# Substitutions in a minibinder for a bacterial Hsp90 activator homologue

The target is a bacterial Activator of Hsp90 ATPase homologue 1/2-like C-terminal domain-containing protein.

Target sequence: MTNDTTLTISRLIAAPPSAVWNAWSVPENLAKWWIPAPIECEVVTLDLRPGGGFVTRMREAGAADFQPHVDGCFLEAIPEQKLVFTTVLAEGWQPAEPWLALTAILTFEARDGGTLYSARVLHKTPEDSAKHDEMGFYEGWGTAIGQLAGLVEPRG

Starting binder sequence: MSIEDQLFELFKILYKAHKKEMKKLAKKLREEFGLSDEEAKEVTLAETNIFLFRFYKFAHGVLHN

Structure prediction before any mutation:
């Protein structure tokens, strides 16, 4: 579901909210799925609380150096239910100048032993939202969400 | 036009060309190498993720230089 400033993607994951939350909240687990393969993810800071830093880096396999990815701040963290982060604030609510200003609202809704995992990503303007869409929002977020599902779902 | 706007315009050109090459690659993988539709999608998706990362790295370097 998408409007002028918002991009939305959802997936029904066959694992309970606690498992999906664990894949978010444990840095080693987040690093396995957050960035589309084959790009590698490093989780630098994962402080799941209002004002806590959220910092990740990325690289091609075998590269010496990591490049920046997310550098932002959590606004809300409710275990097994909700995460909200933004790129317009860095750790400790510090104003930032991101290349792409956004706020991501992530919900984990229980569904008969599974989880409806949803991301609503808000942008400053319809133009920014359209740019993000054209730069592969659905390809990138869809791949990461599929990796999340693969990590937490029973082998079947 | 800002440097950010120029980078976005460049991205659109390169991504359009990339998608055309991925269509050609997918067809070749299925027809010449016998891959399934699903296998060909997996390969082209990985190539697309690498393309996106490399553009981001390039753009970041330009903006912080």
């Amino acid at each position: 579901m998408t409007n002028d400033t918002t991009l939305t993607i959802s997936r029904l994951i066959a694992a309970p909210p606690s498992a999906v939350w664990n894949a978010w909240s444990v840095p080693e687990n987040l690093a396995k799925w957050w960035i589309p393969a084959p790009i590698e993810c490093e989780v630098v800071t994962l402080d799941l609380r209002p004002g806590g830093g959220f910092v990740t880096r990325m690289r091609e396999a075998g590269a010496a150096d990591f490049q920046p990815h997310v550098d932002g701040c959590f606004l809300e963290a409710i275990p097994e239910q909700k995460l909200v982060f933004t790129t317009v604030l860095a750790e400790g609510w510090q104003p930032a100048e991101p290349w792409l200003a956004l706020t991501a609202i992530l919900t984990f809704e229980a569904r008969d032993g599974g989880t409806l995992y949803s991301a609503r990503v808000l942008h400053k303007t319809p133009e920014d939202s359209a740019k993000h869409d054209e730069m592969g929002f659905y390809e990138g977020w869809g791949t990461a969400i599929g990796q999340l599902a693969g990590l937490v779902e029973p082998r079947g | 036009m800002s440097i950010e706007d120029q980078l976005f315009e460049l991205f659109k050109i390169l991504y359009k060309a990339h998608k055309k090459e991925m269509k050609k690659l997918a067809k070749k993988l299925r027809e010449e190498f016998g891959l399934s539709d699903e296998e060909a999608k997996e390969v082209t998706l990985a190539e697309t993720n690498i393309f996106l990362f490399r553009f981001y790295k390039f753009a970041h370097g330009v903006l912080h230089n």

Every structure and every effect on binding described here comes from a computational prediction, not from a measurement.

1. The starting binder is the first template, the design a candidate must beat. Its F8, on helix 1, lies against target K131, E134 and M135. On helix 2, N49 meets target P36 and hydrogen-bonds to the A37 backbone, while L63 touches target W99. Would F8E/N49V/L63I be a step backward? Yes, predicted binding worsens greatly, and the template stays. No reliable bound arrangement emerges. Placing an acid near target E134 and removing a hydrogen-bonding amide could both hurt, but their effects cannot be separated.

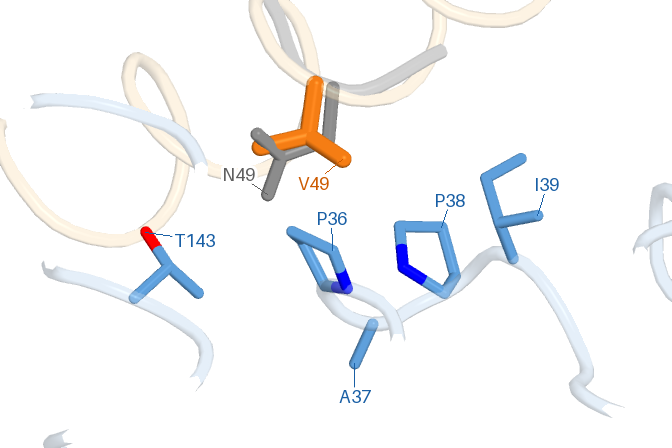
N49V, laid onto the earlier design's pose, with the old side chain gray, the new one orange and target P36, A37, P38, I39 and T143 blue. In every panel, a dashed line is a polar contact in that particular model; the discussion ignores those that don't recur across predictions.

2. F8W/Y15D/H60S enlarges the ring beside target K131, E134 and M135. It also replaces Y15 on helix 1, which grazes target E134, G136 and E139, and H60 on helix 2, which grazes target P68. Is predicted binding up, down or flat? Down, so the template stands. W8 keeps target K131 and M135 but loses E134, while D15 and S60 make only faint contacts. Binder N49 and Y56 lose their hydrogen bonds to the target backbone, which may outweigh new contacts at N49 and L52. No single substitution can be blamed.

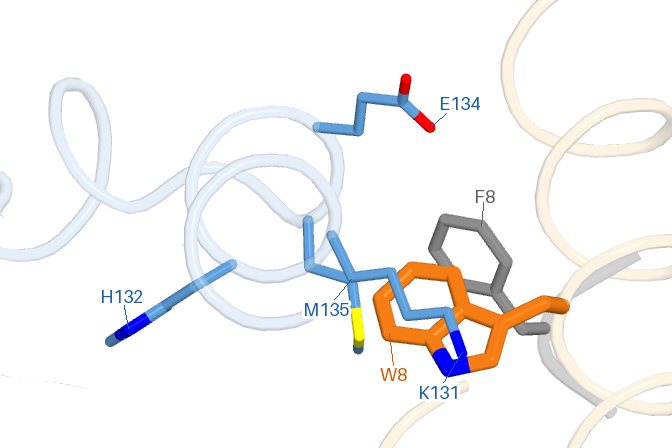
F8W beside target K131, H132, E134 and M135.

3. Binder L45, on helix 2, rests against target T143. Is L45K deleterious to binding? No, it is predicted to be about neutral, and it is not adopted. K45 still meets target T143, probably because its hydrocarbon stem can stand in for leucine. Elsewhere, binder A46 gains contact with target P38, while binder Y56 loses its hydrogen bond to the target P68 backbone.

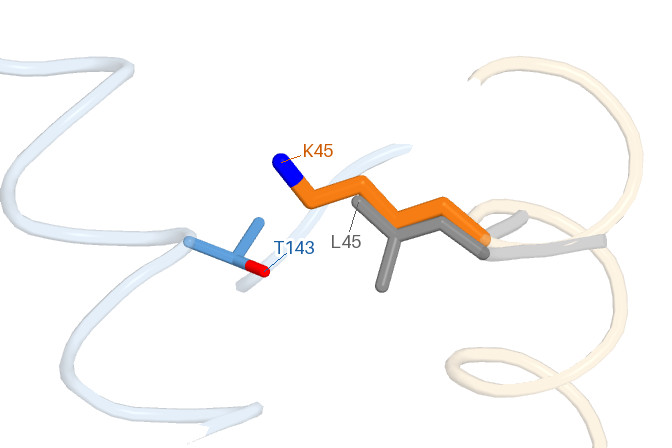
L45K beside target T143.

4. Binder L52, on helix 2, only brushes target M135. Would you keep the L52S candidate or drop it? Either way, since predicted binding hardly shifts; the template retains leucine. S52 has no lasting contact with the target, which suggests that the leucine contributes little there.

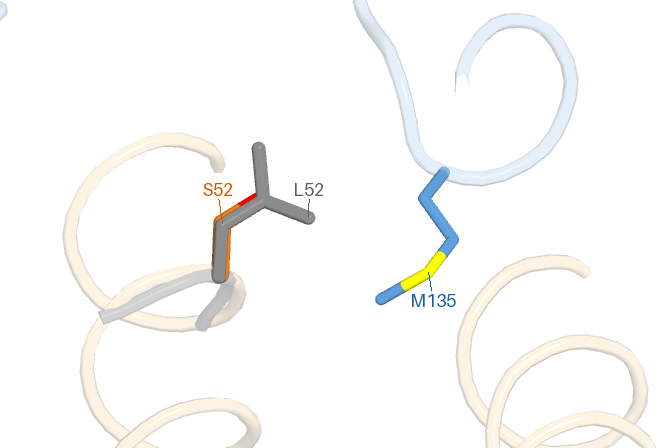
L52S near target M135.

5. Binder F53, on helix 2, nestles among target I39, M58, R59, E60 and Q67. Could F53K boost affinity? No, it is predicted to reduce binding, and F53 stays. K53 keeps target I39 and M58 and hydrogen-bonds to H69, but gives up the rest of the patch. Binder N49 and Y56 also lose their bonds to the target backbone. A thin, charged chain seems unable to cover this surface as a flat ring does.

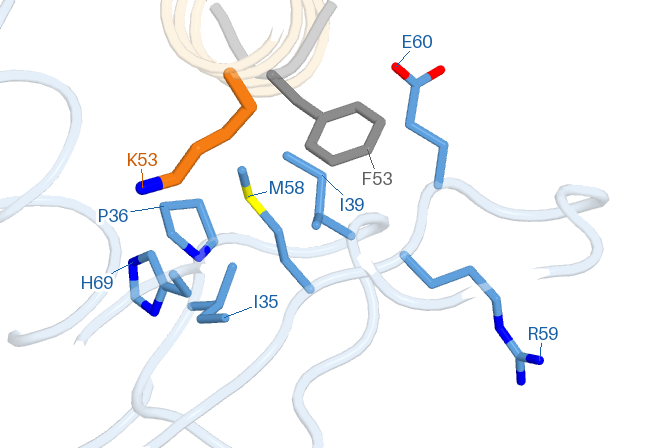
F53K among target I39, M58, R59, E60 and H69.

6. Binder I50, on helix 2, leans on P38 in a target loop. Would I50L be a step backward? No, the prediction is more like standing still, and the template is unchanged. L50 holds target P38 and also reaches E60. Either hydrophobic isomer apparently covers the proline ring well enough.

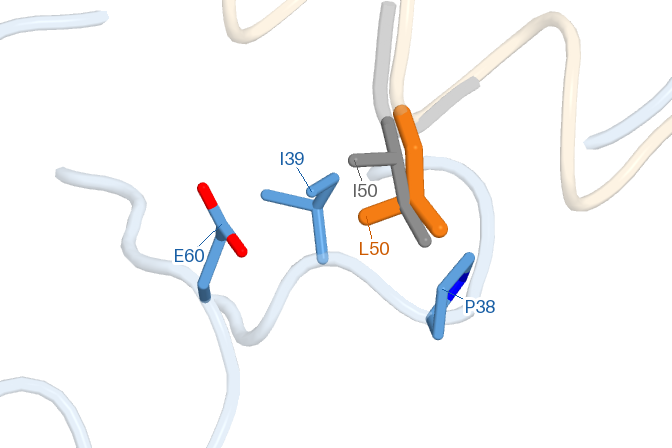
I50L beside target P38, I39 and E60.

7. Binder N49 touches target P36 and hydrogen-bonds to the A37 backbone. Up, down or flat: predicted binding after N49H? Up, and this candidate becomes the template. H49 preserves those interactions and also lies against target T143, forming a hydrogen bond with it. Binder A46 settles onto target P38. With a nitrogen on each side of its ring, histidine plausibly bridges the target's loop and helix better than the shorter amide.

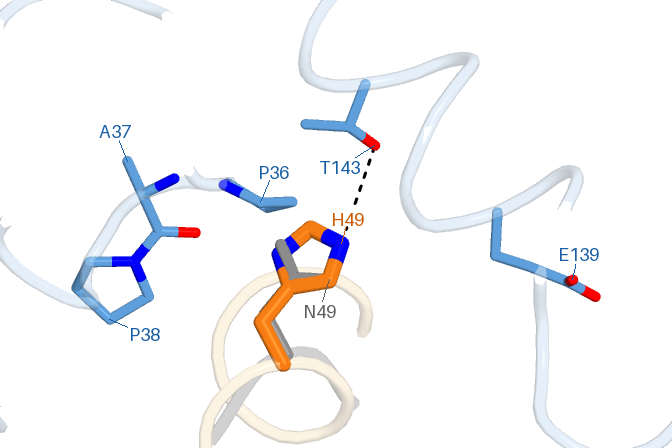
N49H among target P36, A37, P38, E139 and T143.

8. F53W puts a larger aromatic group where the binder's phenylalanine meets target I39, M58, R59, E60 and Q67. Would you keep this candidate or drop it? Drop it; predicted binding suffers badly. The binder can no longer be placed with confidence, so there are no new contacts to interpret. Taken with the lysine result, this suggests a site that suits phenylalanine's shape and has little room for a fused ring.

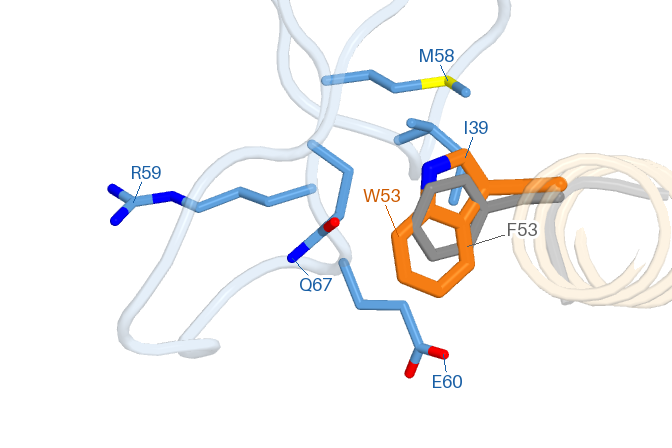
F53W with target I39, M58, R59, E60 and Q67.

9. Binder A59, late in helix 2, makes only glancing contact with target W99 in this template. Could A59G boost affinity? No, it is expected to reduce binding, and the candidate is dropped. G59 skims target W99 too, so the contacts do not explain the decline. Glycine's flexibility may destabilize the helix.

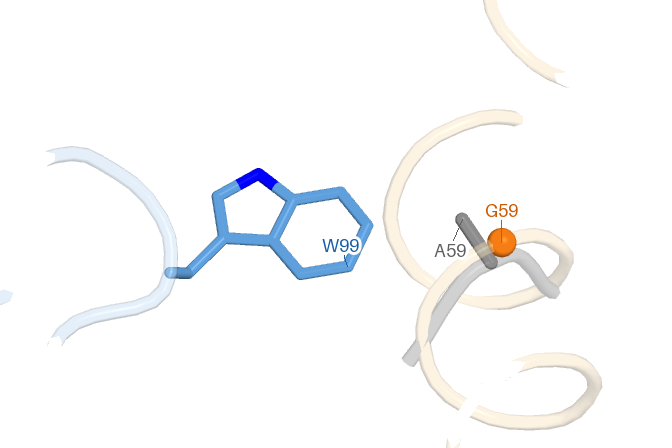
A59G beside target W99.

10. Binder F11, on helix 1, touches target M135. On helix 2, Y56 lies against target M58 and W99 and hydrogen-bonds to the P68 backbone, while K57 meets target Q67. Would F11Y/Y56R/K57L be a step backward? Yes, a large one for predicted binding, and the template stays. Y11 adds a bond to the target E134 backbone, and L57 keeps target Q67. R56 retains target M58 but trades W99 and the P68 bond for H69. Binder F53 and R54 also lose some packing. Removing the ring at position 56 is a plausible cause, though it is not isolated here.

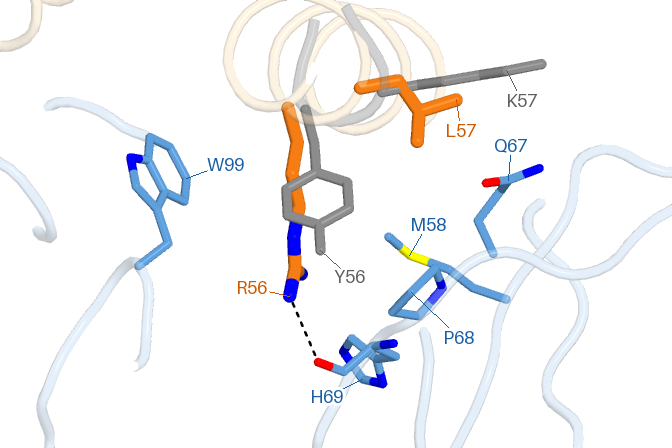
Y56R/K57L among target M58, Q67, P68, H69 and W99.

11. Binder F8 spreads across K131, E134 and M135 on a target helix. Is predicted binding after F8A up, down or flat? Far down, so F8 remains. No dependable complex is predicted. The phenyl ring probably anchors helix 1 by covering the methionine and the nonpolar stems of its charged neighbors, a surface too broad for a methyl group.

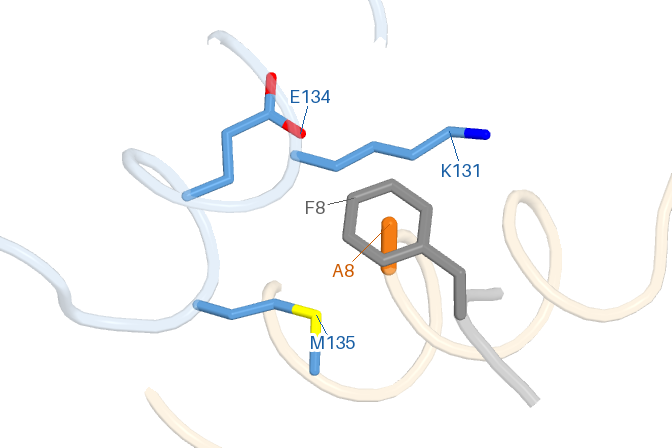
F8A with target K131, E134 and M135.

12. In the present template, which carries H49, binder L45 has no consistent target partner. Is L45K deleterious in this setting? No, it is predicted to be advantageous, and it joins the template. K45 only skirts target E139 and T143, but binder H49 now contacts target E139 and hydrogen-bonds to it. The gain comes even though binder D5 approaches the like-charged target E127. Lysine may help draw the target glutamate toward the histidine, which would explain why it is neutral alongside N49.

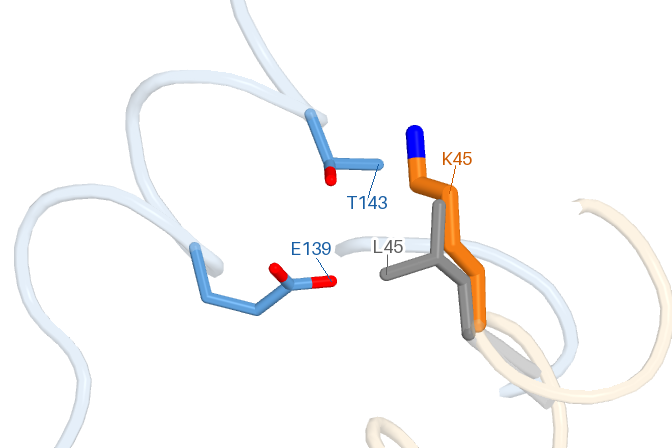
L45K near target E139 and T143.

13. Binder Y15 sits at the fringe of target E134 and E139. Would you keep a Y15R candidate or drop it? Drop it; predicted binding suffers. R15 forms a salt bridge with target E139, but binder H49 loses both its packing and its hydrogen bond there. Arginine appears to compete for the glutamate, displacing a more useful interaction.

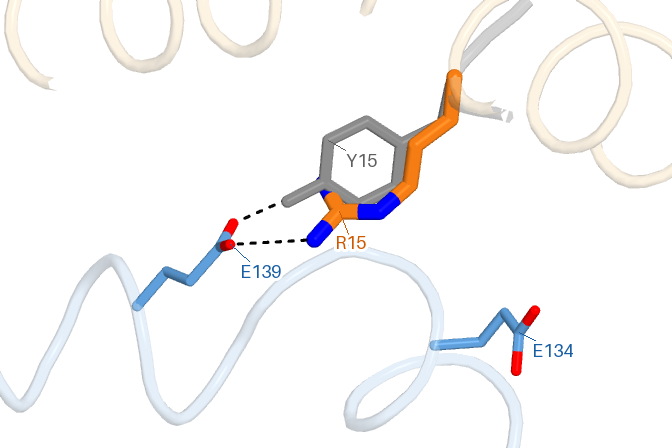
Y15R near target E134 and E139.

14. Binder L35 lies in a loop with no regular target contact, A59 now rests on target W99, and H60 rests on target P68. Could L35F/A59S/H60Y boost affinity? Yes, it is predicted to boost binding, and all three substitutions enter the template. S59 hydrogen-bonds to target W99, Y60 spans target P68 and W99, and F35 remains off the interface. Binder Y56 gains target Q67, while binder L63 lets go of W99. A closer fit around the tryptophan is the likely reason, although no substitution can take the credit alone.

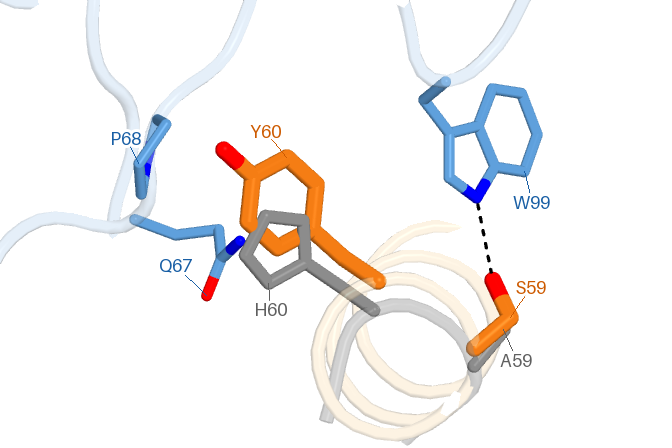
A59S/H60Y beside target Q67, P68 and W99.

15. Binder Y56 now contacts target M58, Q67, P68 and W99 and hydrogen-bonds to the P68 backbone. Would Y56V be a step backward? Yes, predicted binding worsens, and tyrosine stays. V56 reaches only target W99. Valine is hydrophobic, but it seems too short to span this patch and has no hydroxyl to offer the backbone.

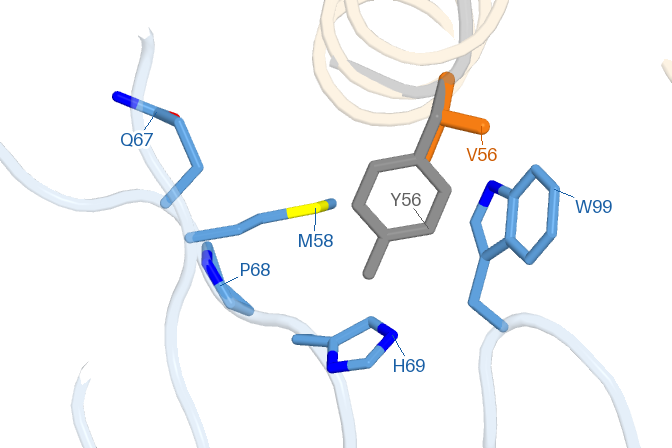
Y56V among target M58, Q67, P68, H69 and W99.

16. Binder S59 hydrogen-bonds to target W99. Up, down or flat: predicted binding after S59I? Down, so the template keeps serine. I59 presses against the tryptophan without a hydrogen bond, while binder Y56 loses target Q67 and binder Y60 loses target W99. The bulkier, branched side chain may nudge both tyrosines out of place.

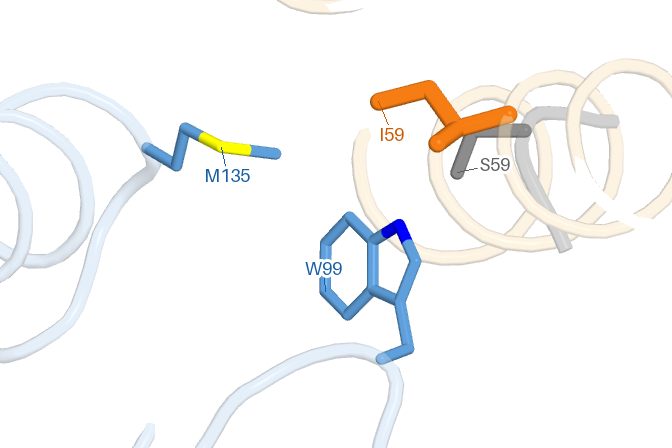
S59I near target W99 and M135.

17. Binder A46 touches target P38, H49 links target P36 and A37 with E139 and T143, and Y60 covers target P68 and W99. Is A46Q/H49R/Y60H deleterious to binding? Yes, strongly so in the prediction, and it is discarded. Q46 keeps target P38, but R49 loses target E139 despite its positive charge. H60 holds only target W99, and binder Y56 loses target Q67. Weakening separate parts of the interface together may explain the size of the drop, with each substitution's share unknown.

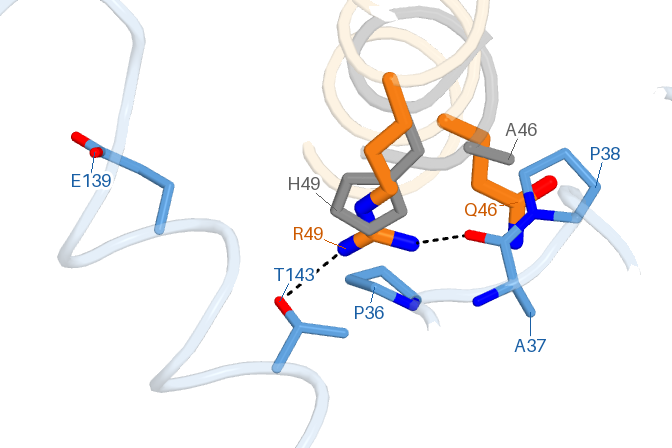
A46Q/H49R among target P36, A37, P38, E139 and T143.

18. Binder R54, on helix 2, lies along target E60 and forms a salt bridge with it. Would you keep R54Y or drop it? Drop it; predicted binding weakens. Y54 still touches the glutamate and hydrogen-bonds to it, but a neutral hydroxyl is probably a poor replacement for an opposite charge. Binder F53 also loses target E60, and binder Y56 loses target Q67.

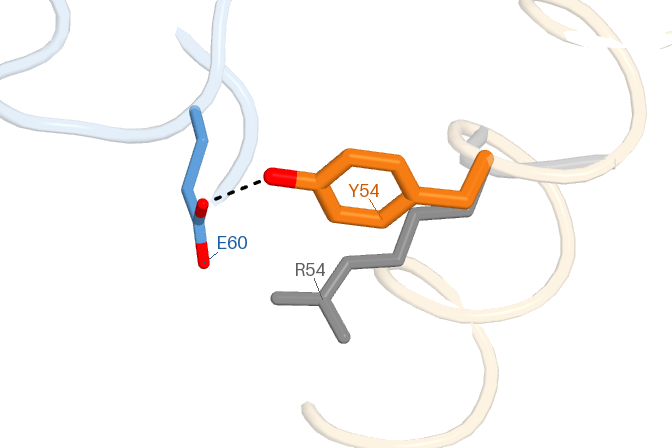
R54Y beside target E60.

19. Binder H49 engages target P36, A37, E139 and T143; Y56 meets target M58, Q67, P68 and W99; and S59 hydrogen-bonds to target W99. Could H49N/Y56H/S59A boost affinity? No, it is predicted to reduce binding sharply, and the template stands. N49 keeps only target P36 and A37, and H56 only target M58 and W99. A59 touches the tryptophan without a hydrogen bond, and binder L63 returns to it. The combined loss of hydrogen bonds and packing probably drives the decline.

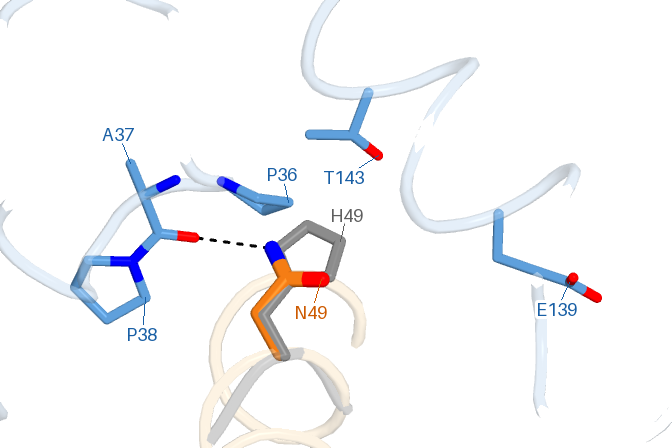
H49N among target P36, A37, P38, E139 and T143.

The best design overall is candidate 14, which carries L35F/L45K/N49H/A59S/H60Y. It is predicted to bind far better than the starting binder, and its interface is modelled with confidence.

Final binder sequence: MSIEDQLFELFKILYKAHKKEMKKLAKKLREEFGFSDEEAKEVTKAETHIFLFRFYKFSYGVLHN

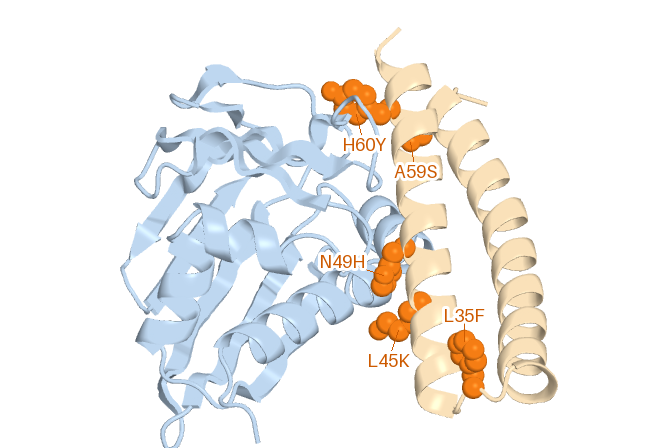
The final complex, with the target pale blue, the binder pale orange and the side chains that differ from the start as orange spheres.

For this target, the predictions favor an interface carried by aromatic side chains: binder F8 across target K131, E134 and M135, F53 in the patch around target I39 and M58, and Y56 between target M58 and W99, bonded to the P68 backbone. They also favor histidine at binder position 49, bridging the target A37 backbone to E139 and T143, with lysine at 45 helping once that histidine is present. Arginine at binder position 54 suits target E60. Around target W99, the favored combination is a small hydrogen-bonding residue at binder position 59 and tyrosine at 60.

Binder positions 50 and 52 tolerate the substitutions tried. The predictions disfavor shrinking the aromatic anchors or making them charged, enlarging F53 to tryptophan, placing glycine or a bulky branched residue at 59, and adding an arginine at 15 that may compete with binder H49 for target E139.